Mutating a nanobody against holo-[acyl-carrier-protein] synthase

The target is holo-[acyl-carrier-protein] synthase from Chlorobiaceae.

Target sequence: MAIVQEIGMDIINVDRIRTSCNRYGDRFLMKILTENEIALCRKKADMTQSVAARFAAKEALSKALGCGISKQFNWHSVEILNNPEGKPFVRVIDKHSPLSEASISISLSHDKQYATAVVLVS

Starting nanobody (VHH), numbered sequentially along the chain: EVQLLESGGGEVQPGGSLRLSCAASGFTLSSYVMSWYRQAPGKQREWVSTISSSGSTKYAESVKGRFTISRDNAKNTLYLQMSSLRAEDTAVYYCAALNVLAPLPDDEEYWGQGTLVTVKP

The structures here are computed rather than measured, and so is every effect on binding, which reflects how favorable a predicted interface looks.

1. Candidate S31W/L98D changes two binder loops. Ser31 in CDR1 makes a backbone hydrogen bond to the target's Lys31, and Leu98 in CDR3 rests against the target's Tyr24 and Arg27. Predicted affinity is much lower than for the starting design, which remains the current lead. The variant has no reliable binding pose from which to read contacts. Replacing a hydrophobic contact with a short, charged side chain is a plausible cause, though the bulky tryptophan may share the blame.

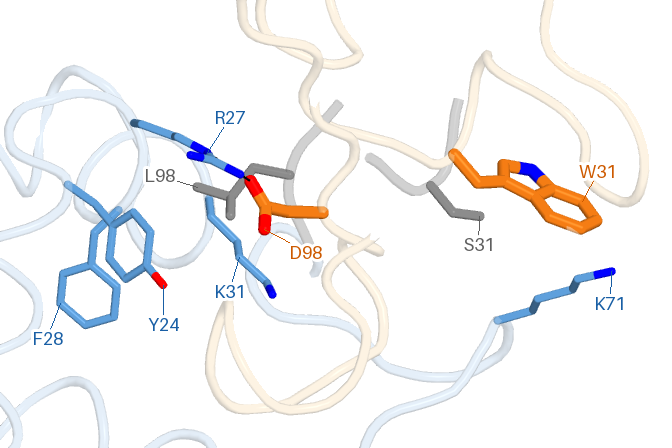
Close-up of S31W/L98D, with old side chains in gray, new ones in orange, and target residues Tyr24, Arg27, Phe28, Lys31 and Lys71 in blue. In every panel, a dashed line is a polar contact in that particular model; the text counts only contacts that most of the models share.

2. The mutation E109W replaces a CDR3 glutamate that forms a salt bridge with the target's Arg27. It is expected to hurt binding badly, and the nanobody can no longer be placed with confidence. Tryptophan can stack on arginine but offers no negative charge, so the lost salt bridge, perhaps with the added bulk, is the likely reason.

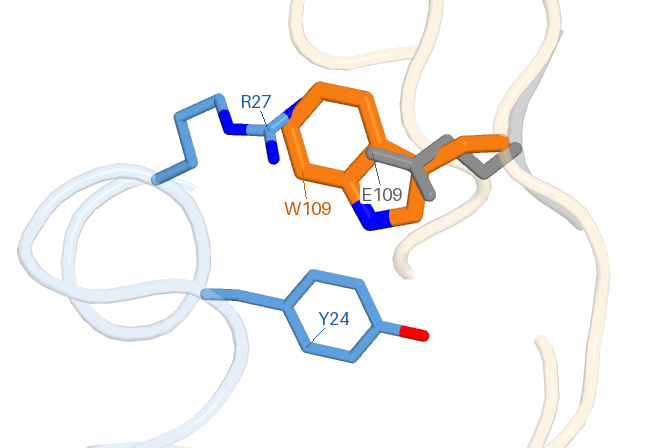
E109W overlaid on the lead's pose, beside target Tyr24 and Arg27.

3. In S35Q, a CDR1 serine that only grazes the target's Arg27 becomes glutamine. The modelled interaction gets much weaker. No dependable pose emerges, and so slight a contact does not explain the loss. One possibility is that the position has no room for a longer side chain.

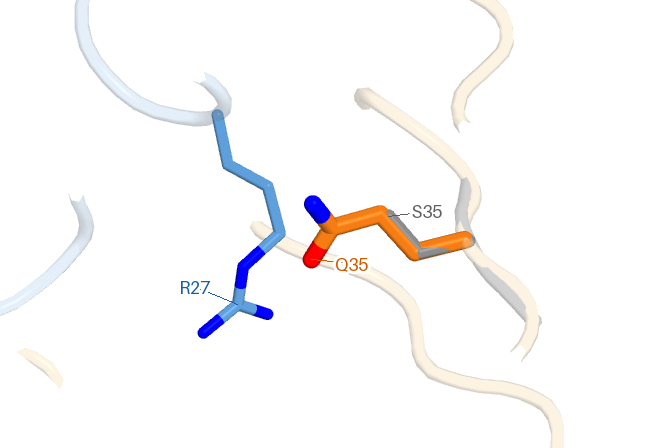
S35Q overlaid on the lead's pose, beside target Arg27.

4. Candidate L104W/D107W puts two tryptophans into CDR3. Leu104 lies against the target's Thr19, while Asp107 touches the target's Tyr24 and hydrogen-bonds to it. Predicted affinity falls sharply, and the new contacts are uncertain. The large rings may not fit, or the aspartate's polar contact may be missed, but the two mutations cannot be judged separately.

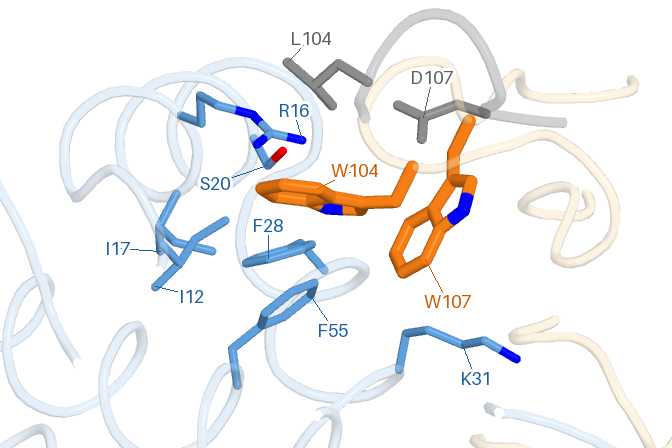
L104W/D107W overlaid on the lead's pose, among target residues including Arg16, Ile17, Phe28, Lys31 and Phe55.

5. Next comes K58Y/A96Q. Lys58 in CDR2 forms a salt bridge with target Asp26, leans on target Met30 and sits near the like charge of target Arg42. Ala96 in CDR3 just brushes target Arg27. The pair is expected to hurt greatly, and it yields no trustworthy pose. Tyrosine would relieve any repulsion from Arg42 but also give up the salt bridge, which may be a poor trade. Crowding by the glutamine is another possible cause.

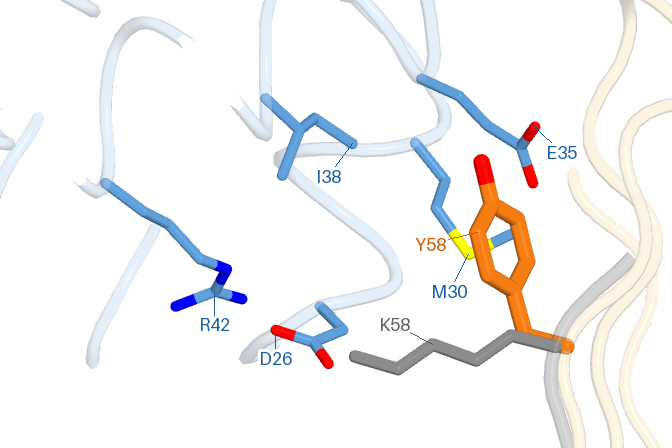
K58Y overlaid on the lead's pose, with target Asp26, Met30, Glu35, Ile38 and Arg42.

6. Candidate T57N/L98A alters Thr57 in CDR2, which lightly touches target Met30 and Glu35, and shortens the CDR3 leucine that lies on target Tyr24 and Arg27. Predicted affinity is lower, though the drop is smaller than for the earlier candidates. The binding geometry is unresolved. Alanine probably cannot cover the surface that leucine does, although the asparagine may also contribute.

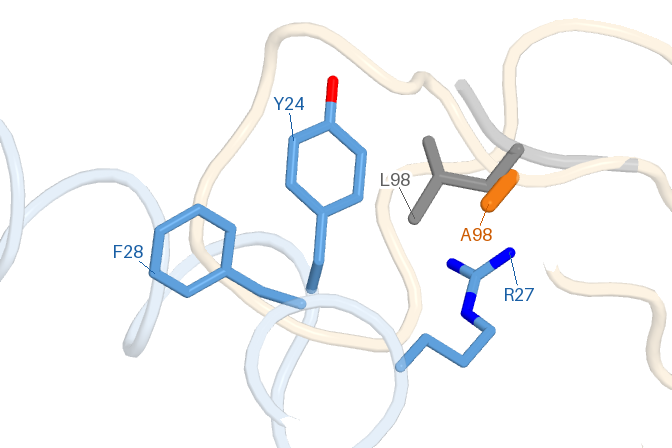
L98A overlaid on the lead's pose, with target Tyr24, Arg27 and Phe28.

7. In T57N/N99G, the same CDR2 mutation accompanies a change to Asn99 in CDR3, which hydrogen-bonds to target Lys31. The modelled interaction becomes far weaker, with no settled pose. Since this candidate and the previous one share T57N, N99G appears to cost more than L98A in that background. Glycine removes a polar side chain and may also leave the loop too flexible.

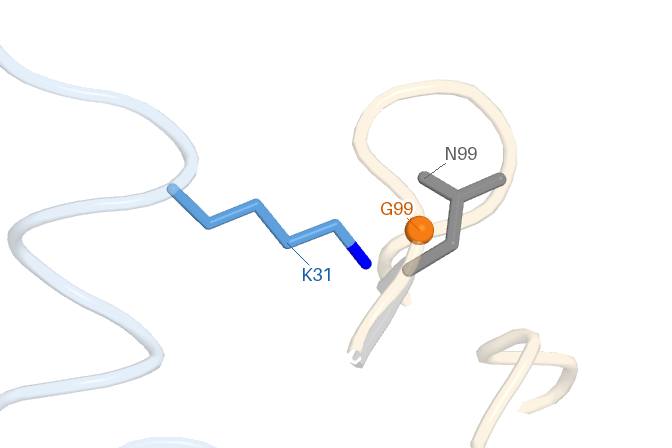
Close-up of N99G with target Lys31.

8. Candidate S52E/L98T changes Ser52 in CDR2, which sits against target Met30, and again replaces the leucine on target Tyr24 and Arg27. A large loss of affinity is predicted, and the new contacts cannot be assigned. A charge beside methionine could be unfavorable, and threonine is shorter and more polar than leucine. Every candidate lacking the binder's Leu98 has fared worse, which suggests that its packing matters, although each carried a second mutation.

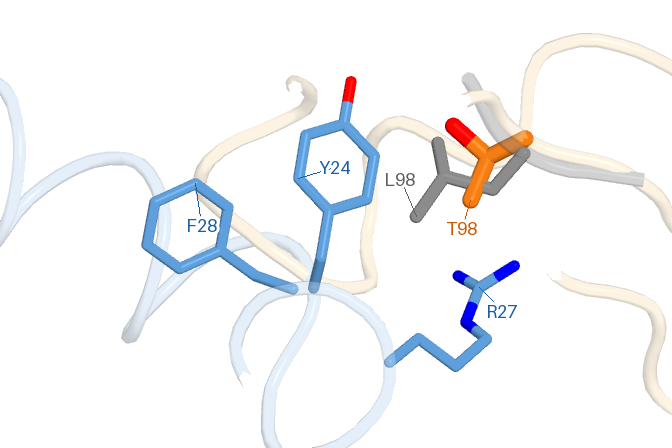
L98T overlaid on the lead's pose, with target Tyr24, Arg27 and Phe28.

9. Candidate K58R/L101F changes the CDR2 lysine that pairs with target Asp26 and touches target Met30, along with Leu101 in CDR3, which has no consistent target contact. Predicted affinity is higher, and this becomes the current lead. Arg58 keeps the lysine's contacts and adds a salt bridge to target Glu35, though it is still near target Arg42. Phe101 only grazes target Trp75. Elsewhere in CDR3, Val100 gains contact with target Lys31 and a backbone hydrogen bond to Trp75, and Leu104 gains a backbone hydrogen bond to target Arg16. Arginine's broad charged group plausibly suits the two acids, while phenylalanine may reseat the loop. Either could account for the gain.

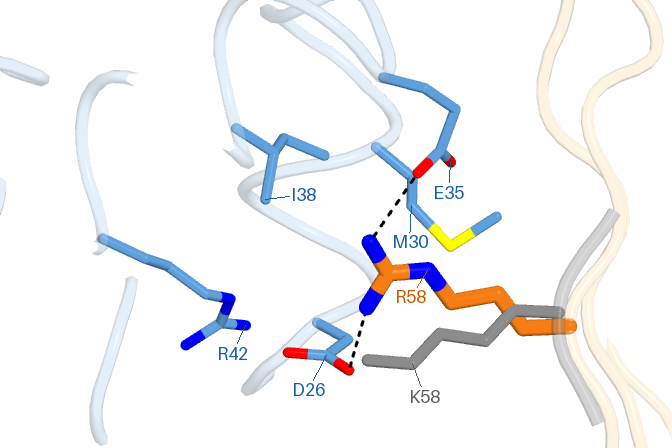
Close-up of K58R with target Asp26, Met30, Glu35, Ile38 and Arg42.

10. Built on the new lead, Y32K/S35R adds two positive charges to CDR1. Tyr32 has only marginal contact with target Lys31, as Ser35 does with target Arg27. These mutations are expected to hurt severely, and no credible pose is found. Repulsion from those basic target residues is a reasonable inference. Arginine may also be too large for position 35, as suspected for glutamine.

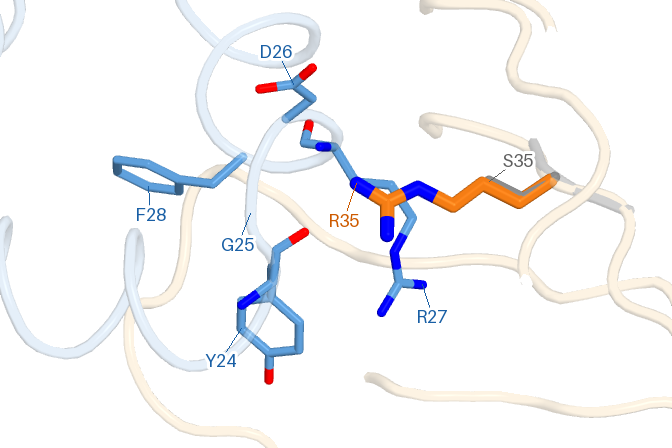
S35R overlaid on the lead's pose, with target residues Tyr24 through Phe28.

11. Candidate S52N/S54N enlarges two CDR2 serines. Ser52 touches target Met30, and Ser54 lies against target His76 and hydrogen-bonds to it. The modelled interaction is much weaker. Asn52 contacts both target residues, hydrogen-bonding to His76 and to the backbone of Met30. Asn54 still touches His76 but loses its hydrogen bond. These contacts do not explain so large a drop, and they show that new hydrogen bonds need not make a better interface.

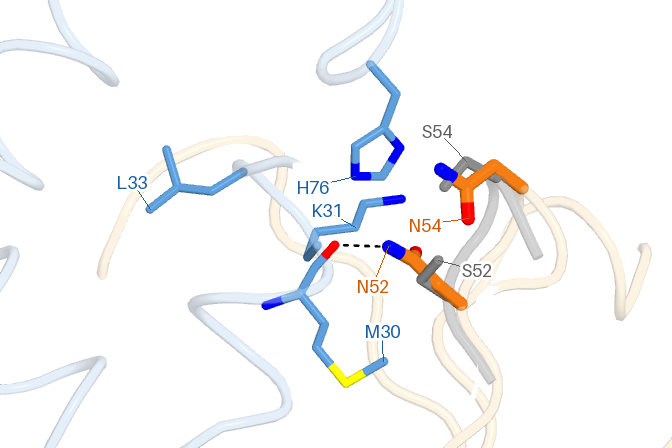
Close-up of S52N/S54N with target Met30, Lys31, Leu33 and His76.

12. In S31D/D107E, the CDR1 serine with a backbone hydrogen bond to target Lys31 becomes acidic, and the CDR3 aspartate that touches and hydrogen-bonds to target Tyr24 grows by one carbon. The pair is expected to help, and both mutations join the current lead. The old contacts give way to salt bridges: Asp31 pairs with target Lys71, and Glu107 pairs with and lies along target Lys31. The binder's Ser35 gains a hydrogen bond to target Arg27 and its Arg58 settles against target Asp26, while its Val100 loses contact with Lys31. Better charge matching with the lysines is the likely benefit, though neither mutation is tested alone.

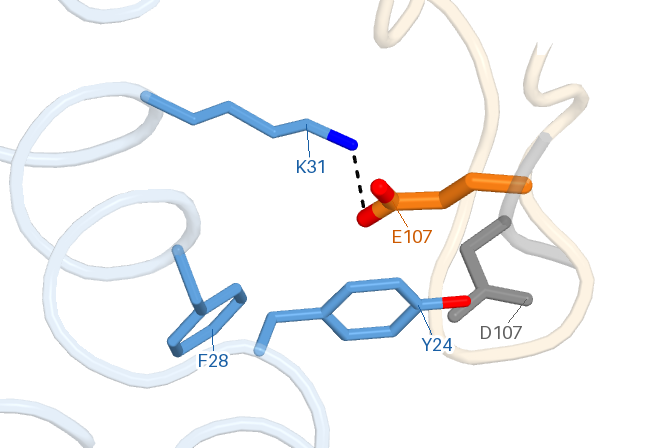
Close-up of D107E with target Tyr24, Phe28 and Lys31.

13. Candidate A102S/L104I makes two changes in CDR3. In the current lead, Ala102 has a backbone hydrogen bond to target Lys31, while Leu104 has one to target Arg16 and rests on target Phe28 and Phe55. The modelled interaction gets stronger, so both mutations are carried forward. These contacts persist, and Ile104 also presses against target Arg16 and Ile17. The binder's Val33 gains contact with target Arg27 and its Glu107 with target Tyr24, while its Ser35 loses the hydrogen bond to Arg27. Isoleucine's branching may fit this largely hydrophobic patch better, but a contribution from the serine cannot be excluded.

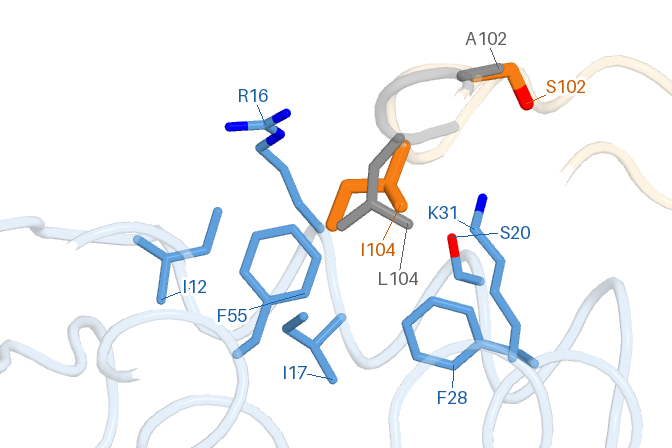
Close-up of A102S/L104I with target residues including Arg16, Ile17, Phe28, Lys31 and Phe55.

14. Candidate S35T/E109I changes two binder residues near target Arg27: Ser35, which scarcely touches it, and Glu109, which forms a salt bridge with it. Predicted affinity is far lower, and the lead is unchanged. The pose is too uncertain to give contacts. As with E109W, removing the arginine's charged partner is a likely cause, though even threonine may be too bulky at position 35.

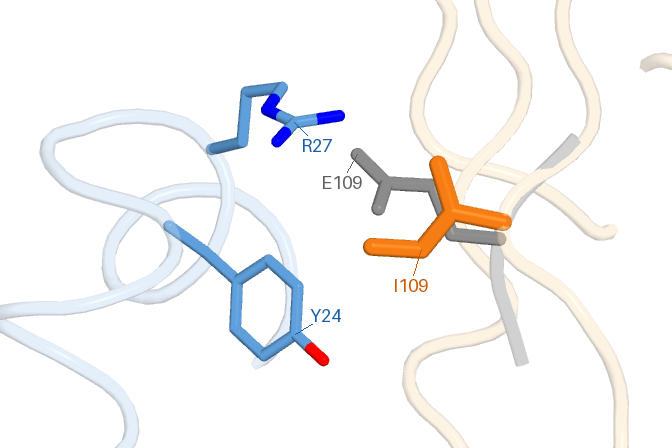
E109I overlaid on the lead's pose, beside target Tyr24 and Arg27.

15. The mutation P105D replaces a CDR3 proline that lies against target Thr19 and makes a backbone hydrogen bond to target Arg23. Predicted affinity rises, and the candidate becomes the current lead. Asp105 trades those contacts for a salt bridge with target Arg16. Its neighbor Ile104 loses the backbone hydrogen bond to Arg16 but gains contact with target Ser20. Here the gain belongs to a single mutation, probably through the new charge pair and perhaps through release of proline's constraint on the loop.

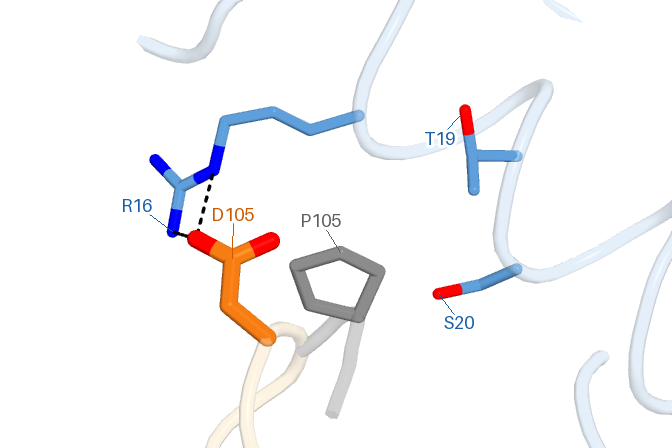
Close-up of P105D with target Arg16, Thr19 and Ser20.

The best design overall is candidate 15, which carries S31D/K58R/L101F/A102S/L104I/P105D/D107E. Its predicted affinity is much higher than that of the starting nanobody, and its interface is modelled with confidence.

Final sequence: EVQLLESGGGEVQPGGSLRLSCAASGFTLSDYVMSWYRQAPGKQREWVSTISSSGSTRYAESVKGRFTISRDNAKNTLYLQMSSLRAEDTAVYYCAALNVFSPIDDEEEYWGQGTLVTVKP

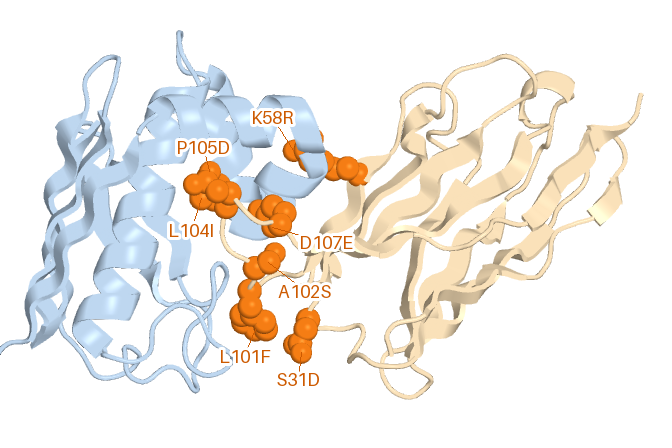
The whole final complex, with the target in pale blue, the binder in pale orange and the side chains that differ from the start as orange spheres.

Against this target, the predictions favor acidic binder residues facing its basic side chains: Asp31 for target Lys71, Asp105 for target Arg16, Glu107 for target Lys31 and Glu109 for target Arg27. The evidence is cleanest at positions 105 and 109, where single mutations were tested. The charges are reversed at binder position 58, where arginine reaches both Asp26 and Glu35 of the target.

The predictions also favor medium-sized hydrophobic side chains in CDR3, with Leu98 on target Tyr24 and Arg27, and Ile104 on the patch around target Ile17, Phe28 and Phe55. In the final model, the binder's aromatic Phe101 lies along the target loop from Ile69 to Lys71. Polar binder residues complete the interface: Asn99 and Ser102 hydrogen-bond to target Lys31, framework Tyr37 hydrogen-bonds to target Arg27, and the small Ser52 and Ser54 sit against target Met30 and His76, respectively.

The changes most clearly disfavored in the predictions are replacing the binder's Glu109 with a hydrophobic residue and enlarging its Ser35. Paired mutations argue, less certainly, against shortening Leu98, putting glycine at 99, placing tryptophans at 104 and 107, giving up the positive charge at 58, enlarging the serines at 52 and 54, or adding positive charge to CDR1.